# Reshaping a nanobody against a DUF3892 protein

Let's begin with the surface that the binder covered: a short stretch of helix, neighbouring strands and several loops, including a lysine-rich one near the N-terminus. It belongs to a DUF3892 domain-containing protein from unclassified Chloroflexota, and our binder was a nanobody. Every structure and binding outcome here was computed, and none was measured.

The target: MKKNKFDGVLEAVRVDQNDQLLLAKIYEKRGVVWSDHFLVNREDFIQRIKNGNVFVVGTRQYKLGSSFETSDSVQLSLNNEQAYIRLDQENSPSDNLKNLPRF

The starting nanobody: EVQLVESGGGLVQAGGSLGLSCSASGLTVSRYLIGWYRQAPGKQREFVARILQNGVGVYADTVKGRFTISRDNAKNTVYLQMNSLKPEDTAVYYCSSLNVDDDDYWGQGTLVTVSS

Backbone model:
Amino acid sequence: MKKNKFDGVLEAVRVDQNDQLLLAKIYEKRGVVWSDHFLVNREDFIQRIKNGNVFVVGTRQYKLGSSFETSDSVQLSLNNEQAYIRLDQENSPSDNLKNLPRF
Amino acid sequence: EVQLVESGGGLVQAGGSLGLSCSASGLTVSRYLIGWYRQAPGKQREFVARILQNGVGVYADTVKGRFTISRDNAKNTVYLQMNSLKPEDTAVYYCSSLNVDDDDYWGQGTLVTVSS
């Protein structure tokens, strides 16, 4: 039986004046290794989740064998054909990015 | 003990419909990322659909518009409604709980055969 925890890690966000996500700083799994971090825009990030990739909030642990300290799974809210990024279980028409680091 | 049990598989003609169920015990389906995967003979298991904890469904491109995932919290059950079935949808369908804090759990699968 396949064991899959997550496909990507959301490390930090750039937000607009209403604290809505503009850019996501992420890592993604590439076969047996993880990418270095890179930036994706809002639409690209949402599309990755819509395509079935599981993202979690986390930070890269700097030590031998590099790993992640992870927390909340990234959810989507869908309202009037608009998707919102949430780190809680509410289905509201806005992002909720909690205390995720801003850059 | 966590248990996921799929049901509803069978033989159906192309263009037909079939509903799958995933009954859970030992976990609350609204607290987990519950998804459907499928594996055709000789192929890797592939993502089909997932229902997020807040009830939003997400789908593989190959099934969008044809499949609908839903959840009944009172029955602790996740459903996959499959419409406009194609022979390419033939596979063993697996229910899975994916959560960052716990081990992933998988059902034993239910076979769906779509004949032309």
């Amino acid at each position: 039986m396949k064991k899959n925890k997550f496909d990507g890690v959301l490390e930090a966000v750039r937000v607009d004046q209403n604290d809505q996500l503009l850019l996501a700083k992420i890592y993604e799994k590439r076969g047996v290794v993880w990418s270095d971090h890179f930036l994706v825009n809002r639409e690209d990030f949402i599309q990755r989740i819509k395509n079935g990739n599981v993202f979690v909030v986390g930070t890269r642990q700097y030590k031998l064998g590099s790993s992640f300290e992870t927390s909340d799974s990234v959810q989507l809210s869908l309202n009037n054909e608009q998707a919102y990024i949430r780190l809680d279980q509410e289905n509201s028409p806005s992002d909720n990015l909690k205390n995720l680091p801003r850059f | 003990e966590v248990q996921l049990v799929e049901s509803g598989g069978g033989l159906v003609q192309a263009g037909g419909s079939l509903g799958l169920s995933c009954s859970a015990s030992g976990l609350t389906v609204s607290r987990y990322l519950i998804g459907w995967y499928r594996q055709a003979p000789g192929k890797q298991r592939e993502f089909v659909a997932r229902i997020l904890q807040n009830g939003v469904g997400v789908y593989a491109d190959t099934v969008k518009g044809r499949f609908t995932i839903s959840r009944d919290n009172a029955k602790n059950t996740v459903y996959l409604q499959m419409n406009s079935l194609k022979p390419e949808d033939t596979a063993v369908y697996y229910c899975s709980s994916l959560n960052v804090d716990d081990d992933d759990y998988w059902g034993q699968g239910t076979l769906v055969t779509v004949s032309s």

Numbering runs straight along each chain, without an antibody scheme. Substitutions always refer to the binder, and each variant was built on, and compared with, the best design so far.

## 1. N54H and L98N

The predicted outcome for N54H in CDR2 with L98N in CDR3 was a loss. Neither the start nor this variant had a dependable placement on the target, so contacts could not explain it.

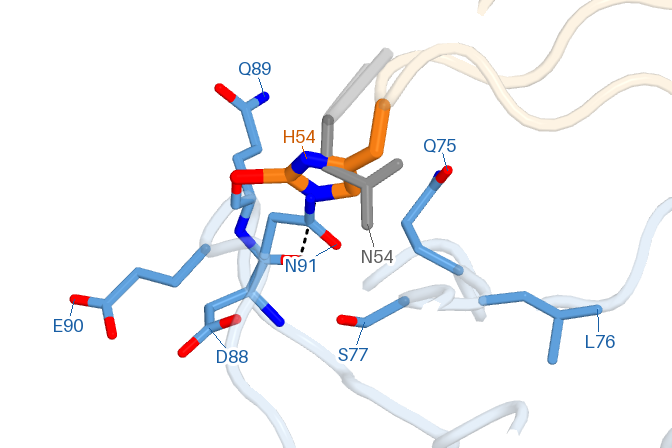
N54H near target Q75, L76 and Q89, with the old side chain gray, the new one orange and target residues blue. Only one of the repeated predictions is pictured each time, with dashes for its possible hydrogen bonds; the discussion ignores those that don't recur across predictions.

## 2. Y105I

After Y105I in CDR3, modelled binding remained comparable. Trading an aromatic ring for a branched aliphatic group left the placement uncertain, and we kept the starting design.

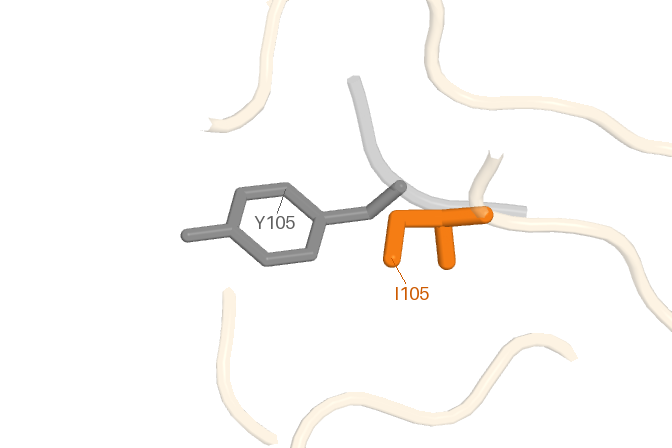
Y105I, with no target residue close enough to draw.

## 3. R50N and D104N

The consequence of R50N in CDR2 with D104N in CDR3 was weaker predicted binding. Two opposite charges went at once, and without a reliable complex we could blame neither.

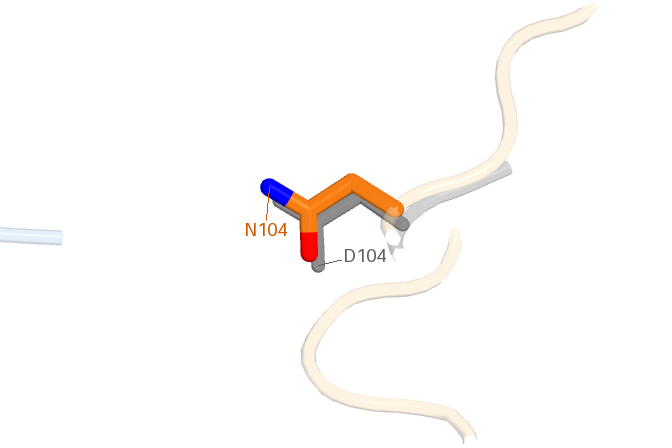
D104N, with the old binder laid onto the new pose and no target residue close enough to draw.

## 4. L52T and Y59H

L52T and Y59H, both in CDR2, were expected to weaken binding. Both side chains became smaller and more polar, but the model again offered no trustworthy contacts.

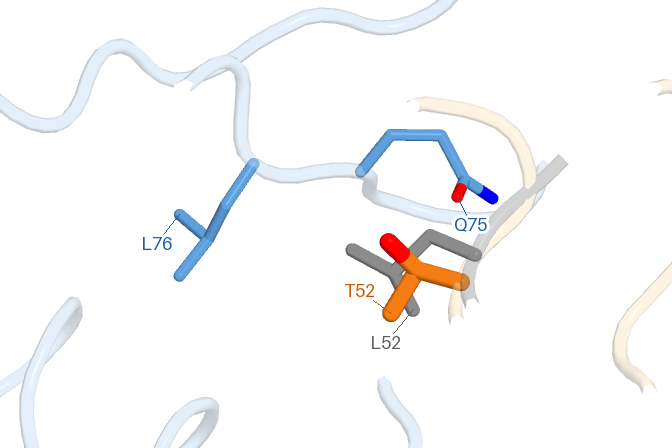
L52T beside target Q75 and L76.

## 5. L33R

For L33R in CDR1, the computed outcome was a loss. A hydrophobic side chain became a long, charged one, though the unresolved docking left the cause open.

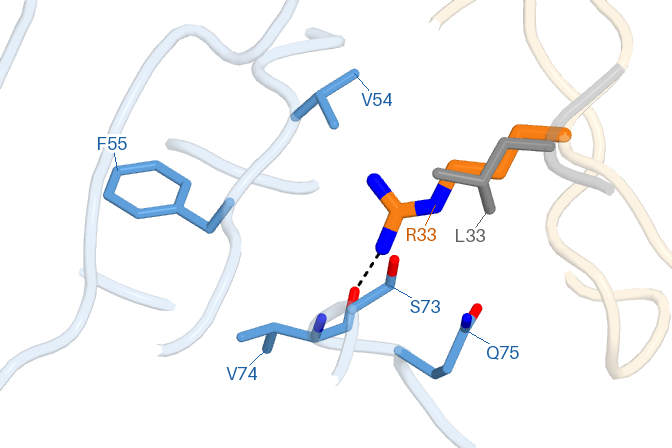
L33R near target V54, F55 and S73 to Q75.

## 6. D102R and D103E

With D102R and D103E in CDR3, predicted binding deteriorated. One acid became a base and its neighbour grew longer, with no settled interface to interpret. The start was still the best design so far.

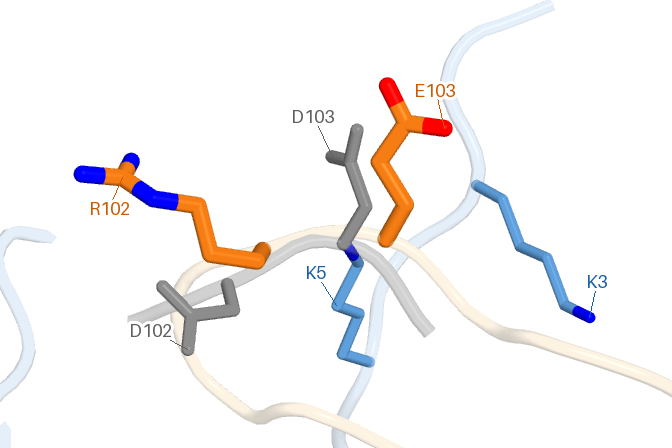
D102R and D103E near target K3 and K5.

## 7. L98K

L98K in CDR3 strengthened predicted binding, and now we had a credible complex to look at. The lysine formed a salt bridge with target D7 and lay against target V54. Its charged tip and hydrocarbon stem plausibly suited an acid beside a hydrophobic spot. We carried K98 forward.

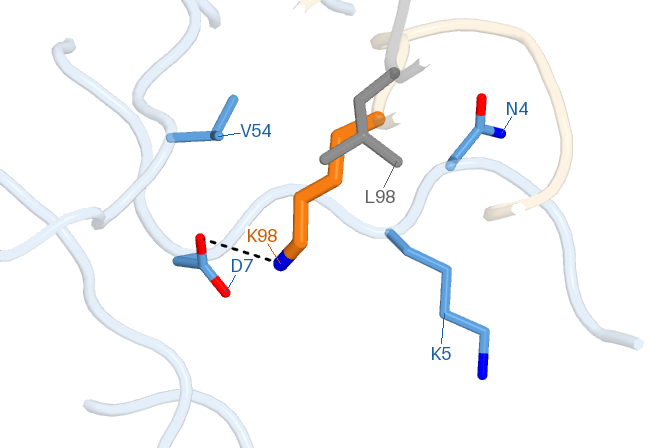
L98K among target N4, K5, D7 and V54.

## 8. N54G

N54G in CDR2 was expected to weaken binding sharply. The asparagine had hydrogen-bonded to the backbone of target L76 and rested against target Q89. With glycine, the complex became uncertain again, suggesting that the amide helped anchor the loop.

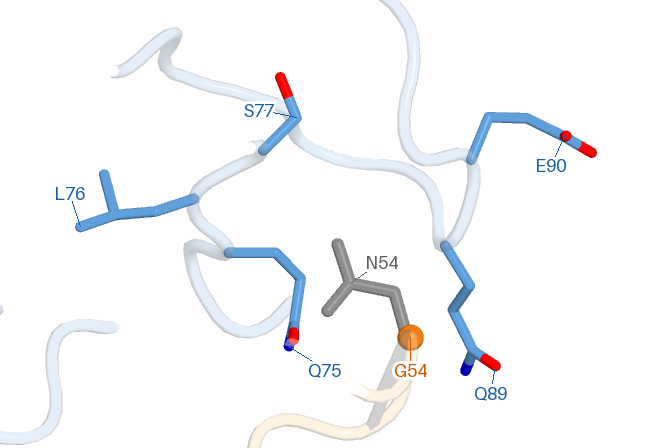
N54G near target L76 and Q89, with the variant laid onto the earlier design's pose.

## 9. L52S

The predicted outcome for L52S in CDR2 was a large loss. Leucine had nestled against target Q75 and L76, whereas the serine variant could not be placed reliably. A small hydroxyl side chain probably covered too little of that strand.

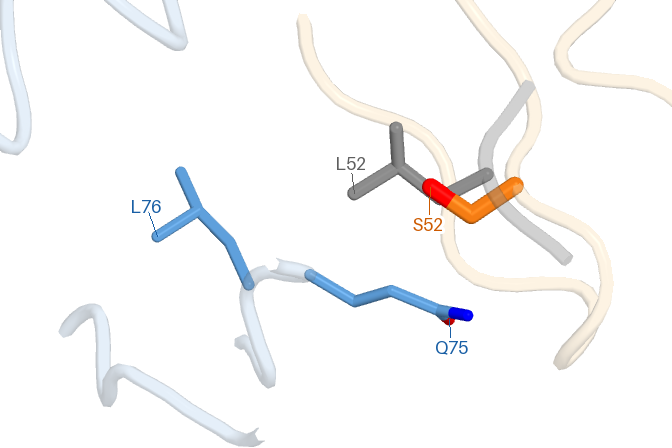
L52S beside target Q75 and L76.

## 10. L52F

After L52F, modelled binding improved. Phenylalanine kept leucine's contacts with target Q75 and L76 and also reached I49 in the target's helix. Next door, binder Q53 settled against target Q75, and the backbone of binder N54 hydrogen-bonded to that same residue. The larger ring seemed to fill the site better, and F52 joined K98 in the best design so far.

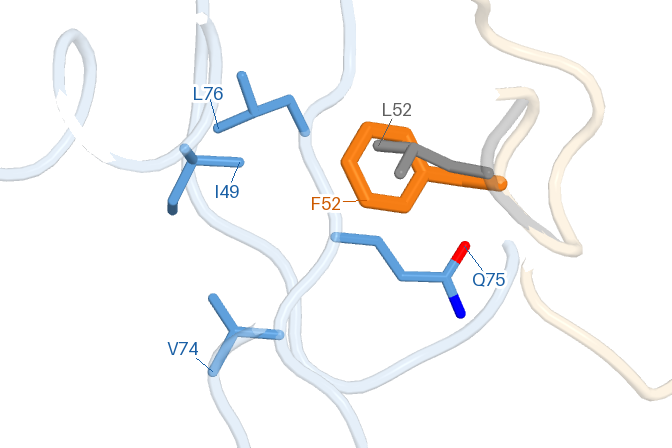
L52F among target I49, V74, Q75 and L76.

## 11. G57A and K98F

G57A in CDR2 with K98F in CDR3 brought much stronger predicted binding. Glycine had only grazed target L78, and alanine made no lasting contact. In the F52 design, K98 had been resting against target V54 without its earlier salt bridge. Phenylalanine spread across target N4, F6, V54 and V56, a largely hydrophobic patch well suited to a ring.

Meanwhile, binder L33 and R50 left target V54, and binder Q53 lost a hydrogen bond to target S73. The contacts pointed toward F98, but this variant alone could not divide the credit. We kept both substitutions.

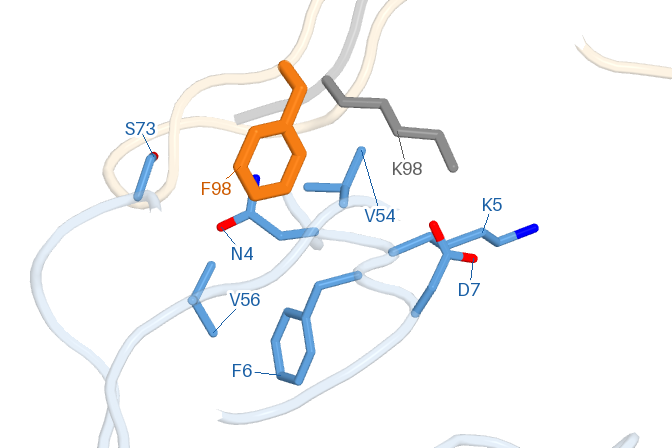
K98F among target N4, F6, D7, V54 and V56.

## 12. F98K and D103S

F98K with D103S, both in CDR3, was expected to weaken binding greatly. Lysine kept target V54 and hydrogen-bonded to the backbone of target K5, but gave up the ring's contacts with target N4, F6 and V56. Position 103 merely went from brushing target K2, K3 and N4 to brushing K5.

Binder L33 and R50 returned to target V54, and the backbone of binder N54 bonded to target Q75, evidently without compensating. The missing ring was the likelier cause, though two things had changed.

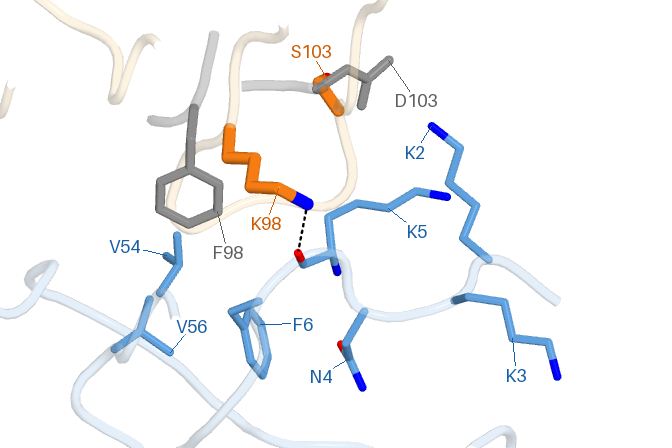
F98K and D103S near target K2 to F6, V54 and V56.

## 13. F52T

For F52T, the computed outcome was a large loss. The ring had spanned target I49, Q75 and L76, and with threonine no dependable complex remained. As with serine, a small polar residue seemed unable to hold this spot.

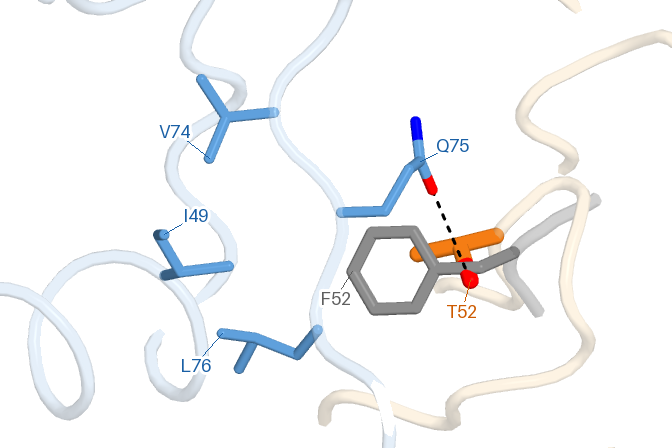
F52T near target I49, V74, Q75 and L76.

## 14. Q53H

With Q53H in CDR2, predicted binding deteriorated. Histidine kept the hydrogen bond from its backbone to target Q75 and still lay against target Q75 and Q89. What disappeared was the side-chain hydrogen bond to Q75, which glutamine's flexible amide was probably better shaped to make.

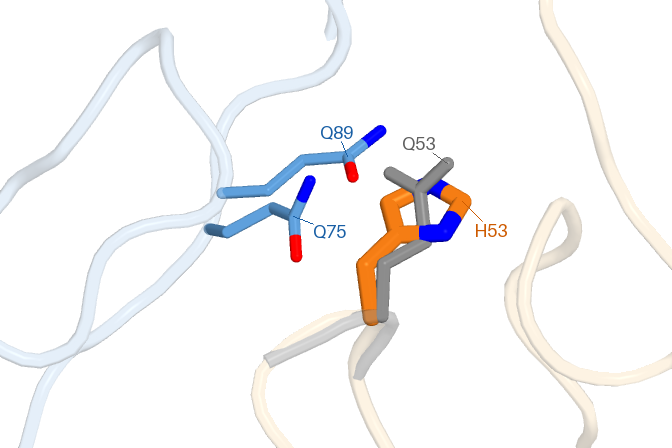
Q53H beside target Q75 and Q89.

## 15. N54L

The consequence of N54L was far weaker modelled binding. Asparagine had hydrogen-bonded to the backbones of target L76 and E90 while touching target Q89 and N91. Leucine, similar in size, touched target S77, R86, Q89 and E90, but its side chain cannot form hydrogen bonds. Binder F52 also slipped off target L76, and binder Q53 off target Q89.

Put that beside the glycine result, and the inference is that this position needed its polar group as well as its bulk.

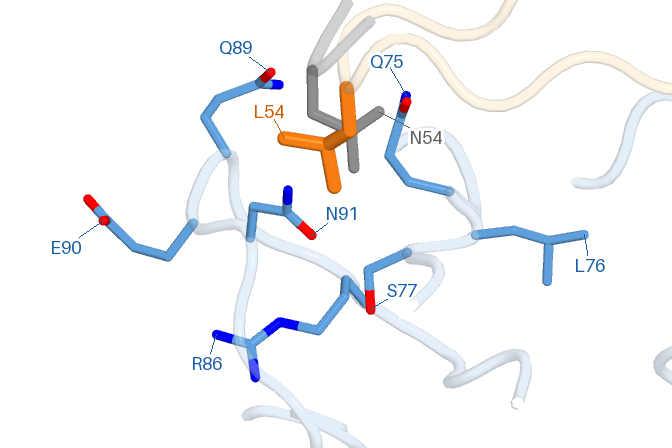
N54L near target L76, S77, R86 and Q89 to N91.

## 16. F52L

F52L was expected to weaken binding. Leucine held target Q75 and L76 but no longer reached I49. Binder Q53 also lay less snugly against target Q75, while binder L33 picked up target V54. So the predictions at 52 formed a ladder consistent with hydrophobic coverage: phenylalanine, then leucine, then the small polar residues.

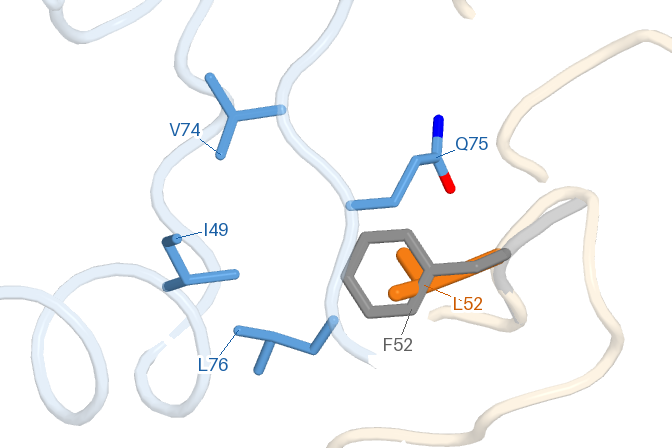
F52L near target I49, V74, Q75 and L76.

## 17. F98K

The predicted outcome for F98K alone was a large loss. Lysine again touched target V54 and bonded to the backbone of target K5, leaving behind target N4, F6 and V56.

The effects spread. Binder F52 lost target L76, binder N54 lost its bond to the backbone of target E90, and binder V56 lost target S77. New contacts from binder R50, V100 and the N54 backbone, to target V54, S73 and Q75 respectively, did not make up for it. Because A57 stayed in place, this variant isolated the value of F98.

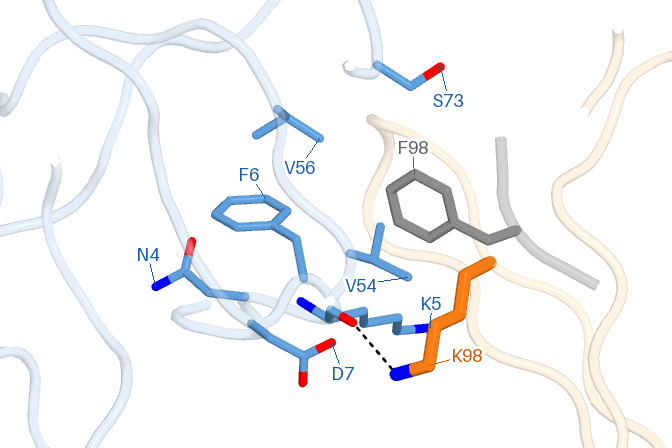
F98K among target N4, K5, F6, V54 and V56.

## 18. D103S

After D103S alone, modelled binding remained comparable. Aspartate had only skimmed target K2, K3 and N4, while serine hydrogen-bonded to the backbone of target K3. The negative charge seemed dispensable, which further implicated F98K in the loss seen when the two were paired. We kept D103.

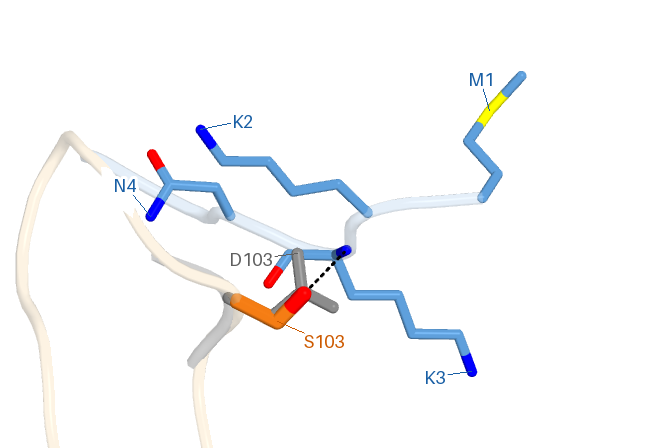
D103S near target M1, K2, K3 and N4.

## 19. D104N

D104N in CDR3 preserved predicted binding. Asparagine no longer leaned on target N4, but it kept both the contact with target K5 and the hydrogen bond to its backbone. That bond needs no charge, which may explain the tolerance. We kept D104.

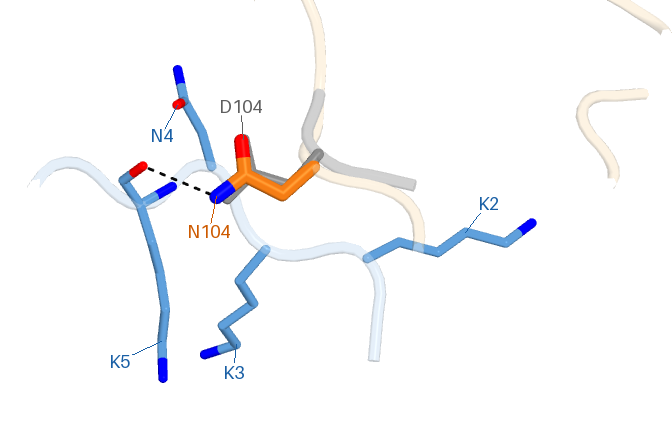
D104N near target K2, K3, N4 and K5.

## What this target wants

The best design overall was variant 11, carrying L52F, G57A and L98F relative to the start. It had a confidently modelled interface and far better predicted binding.

Its sequence: EVQLVESGGGLVQAGGSLGLSCSASGLTVSRYLIGWYRQAPGKQREFVARIFQNGVAVYADTVKGRFTISRDNAKNTVYLQMNSLKPEDTAVYYCSSFNVDDDDYWGQGTLVTVSS

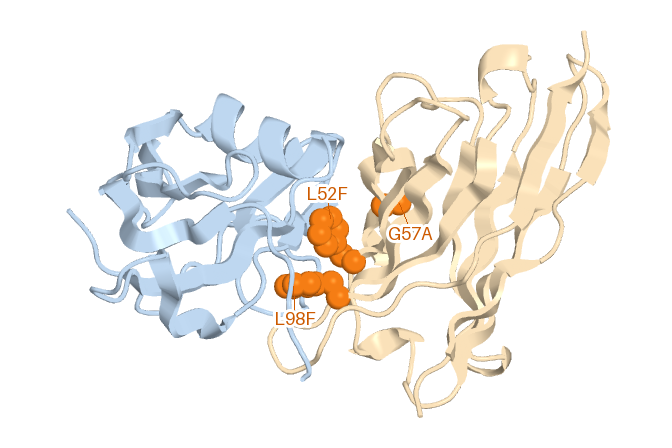
The final complex, with the target pale blue, the binder pale orange and side chains that differ from the start as orange spheres.

So what did the predictions favor? First came two aromatic anchors: binder F52 against target I49, Q75 and L76, and binder F98 over target N4, F6, V54 and V56. Then came two amides: binder Q53 bonding to target Q75, and binder N54 bonding to the backbones of target L76 and E90.

Around that core, binder F47, R50 and V58 met the target's K50 to G52 stretch, and binder V56 and V100 added hydrophobic contact, though none was varied alone. Neither was A57. Binder N99, D102 and D104 hydrogen-bonded to target N4 and K5, yet despite that loop's lysines, the charge at either 103 or 104 could be removed with little predicted effect.

The predictions argued against small polar residues at 52, histidine at 53, and glycine or leucine at 54. Leucine at 52 and lysine at 98 both fell short of phenylalanine. They favored rings on the hydrophobic patches, with amides beside them to meet the target's exposed polar groups.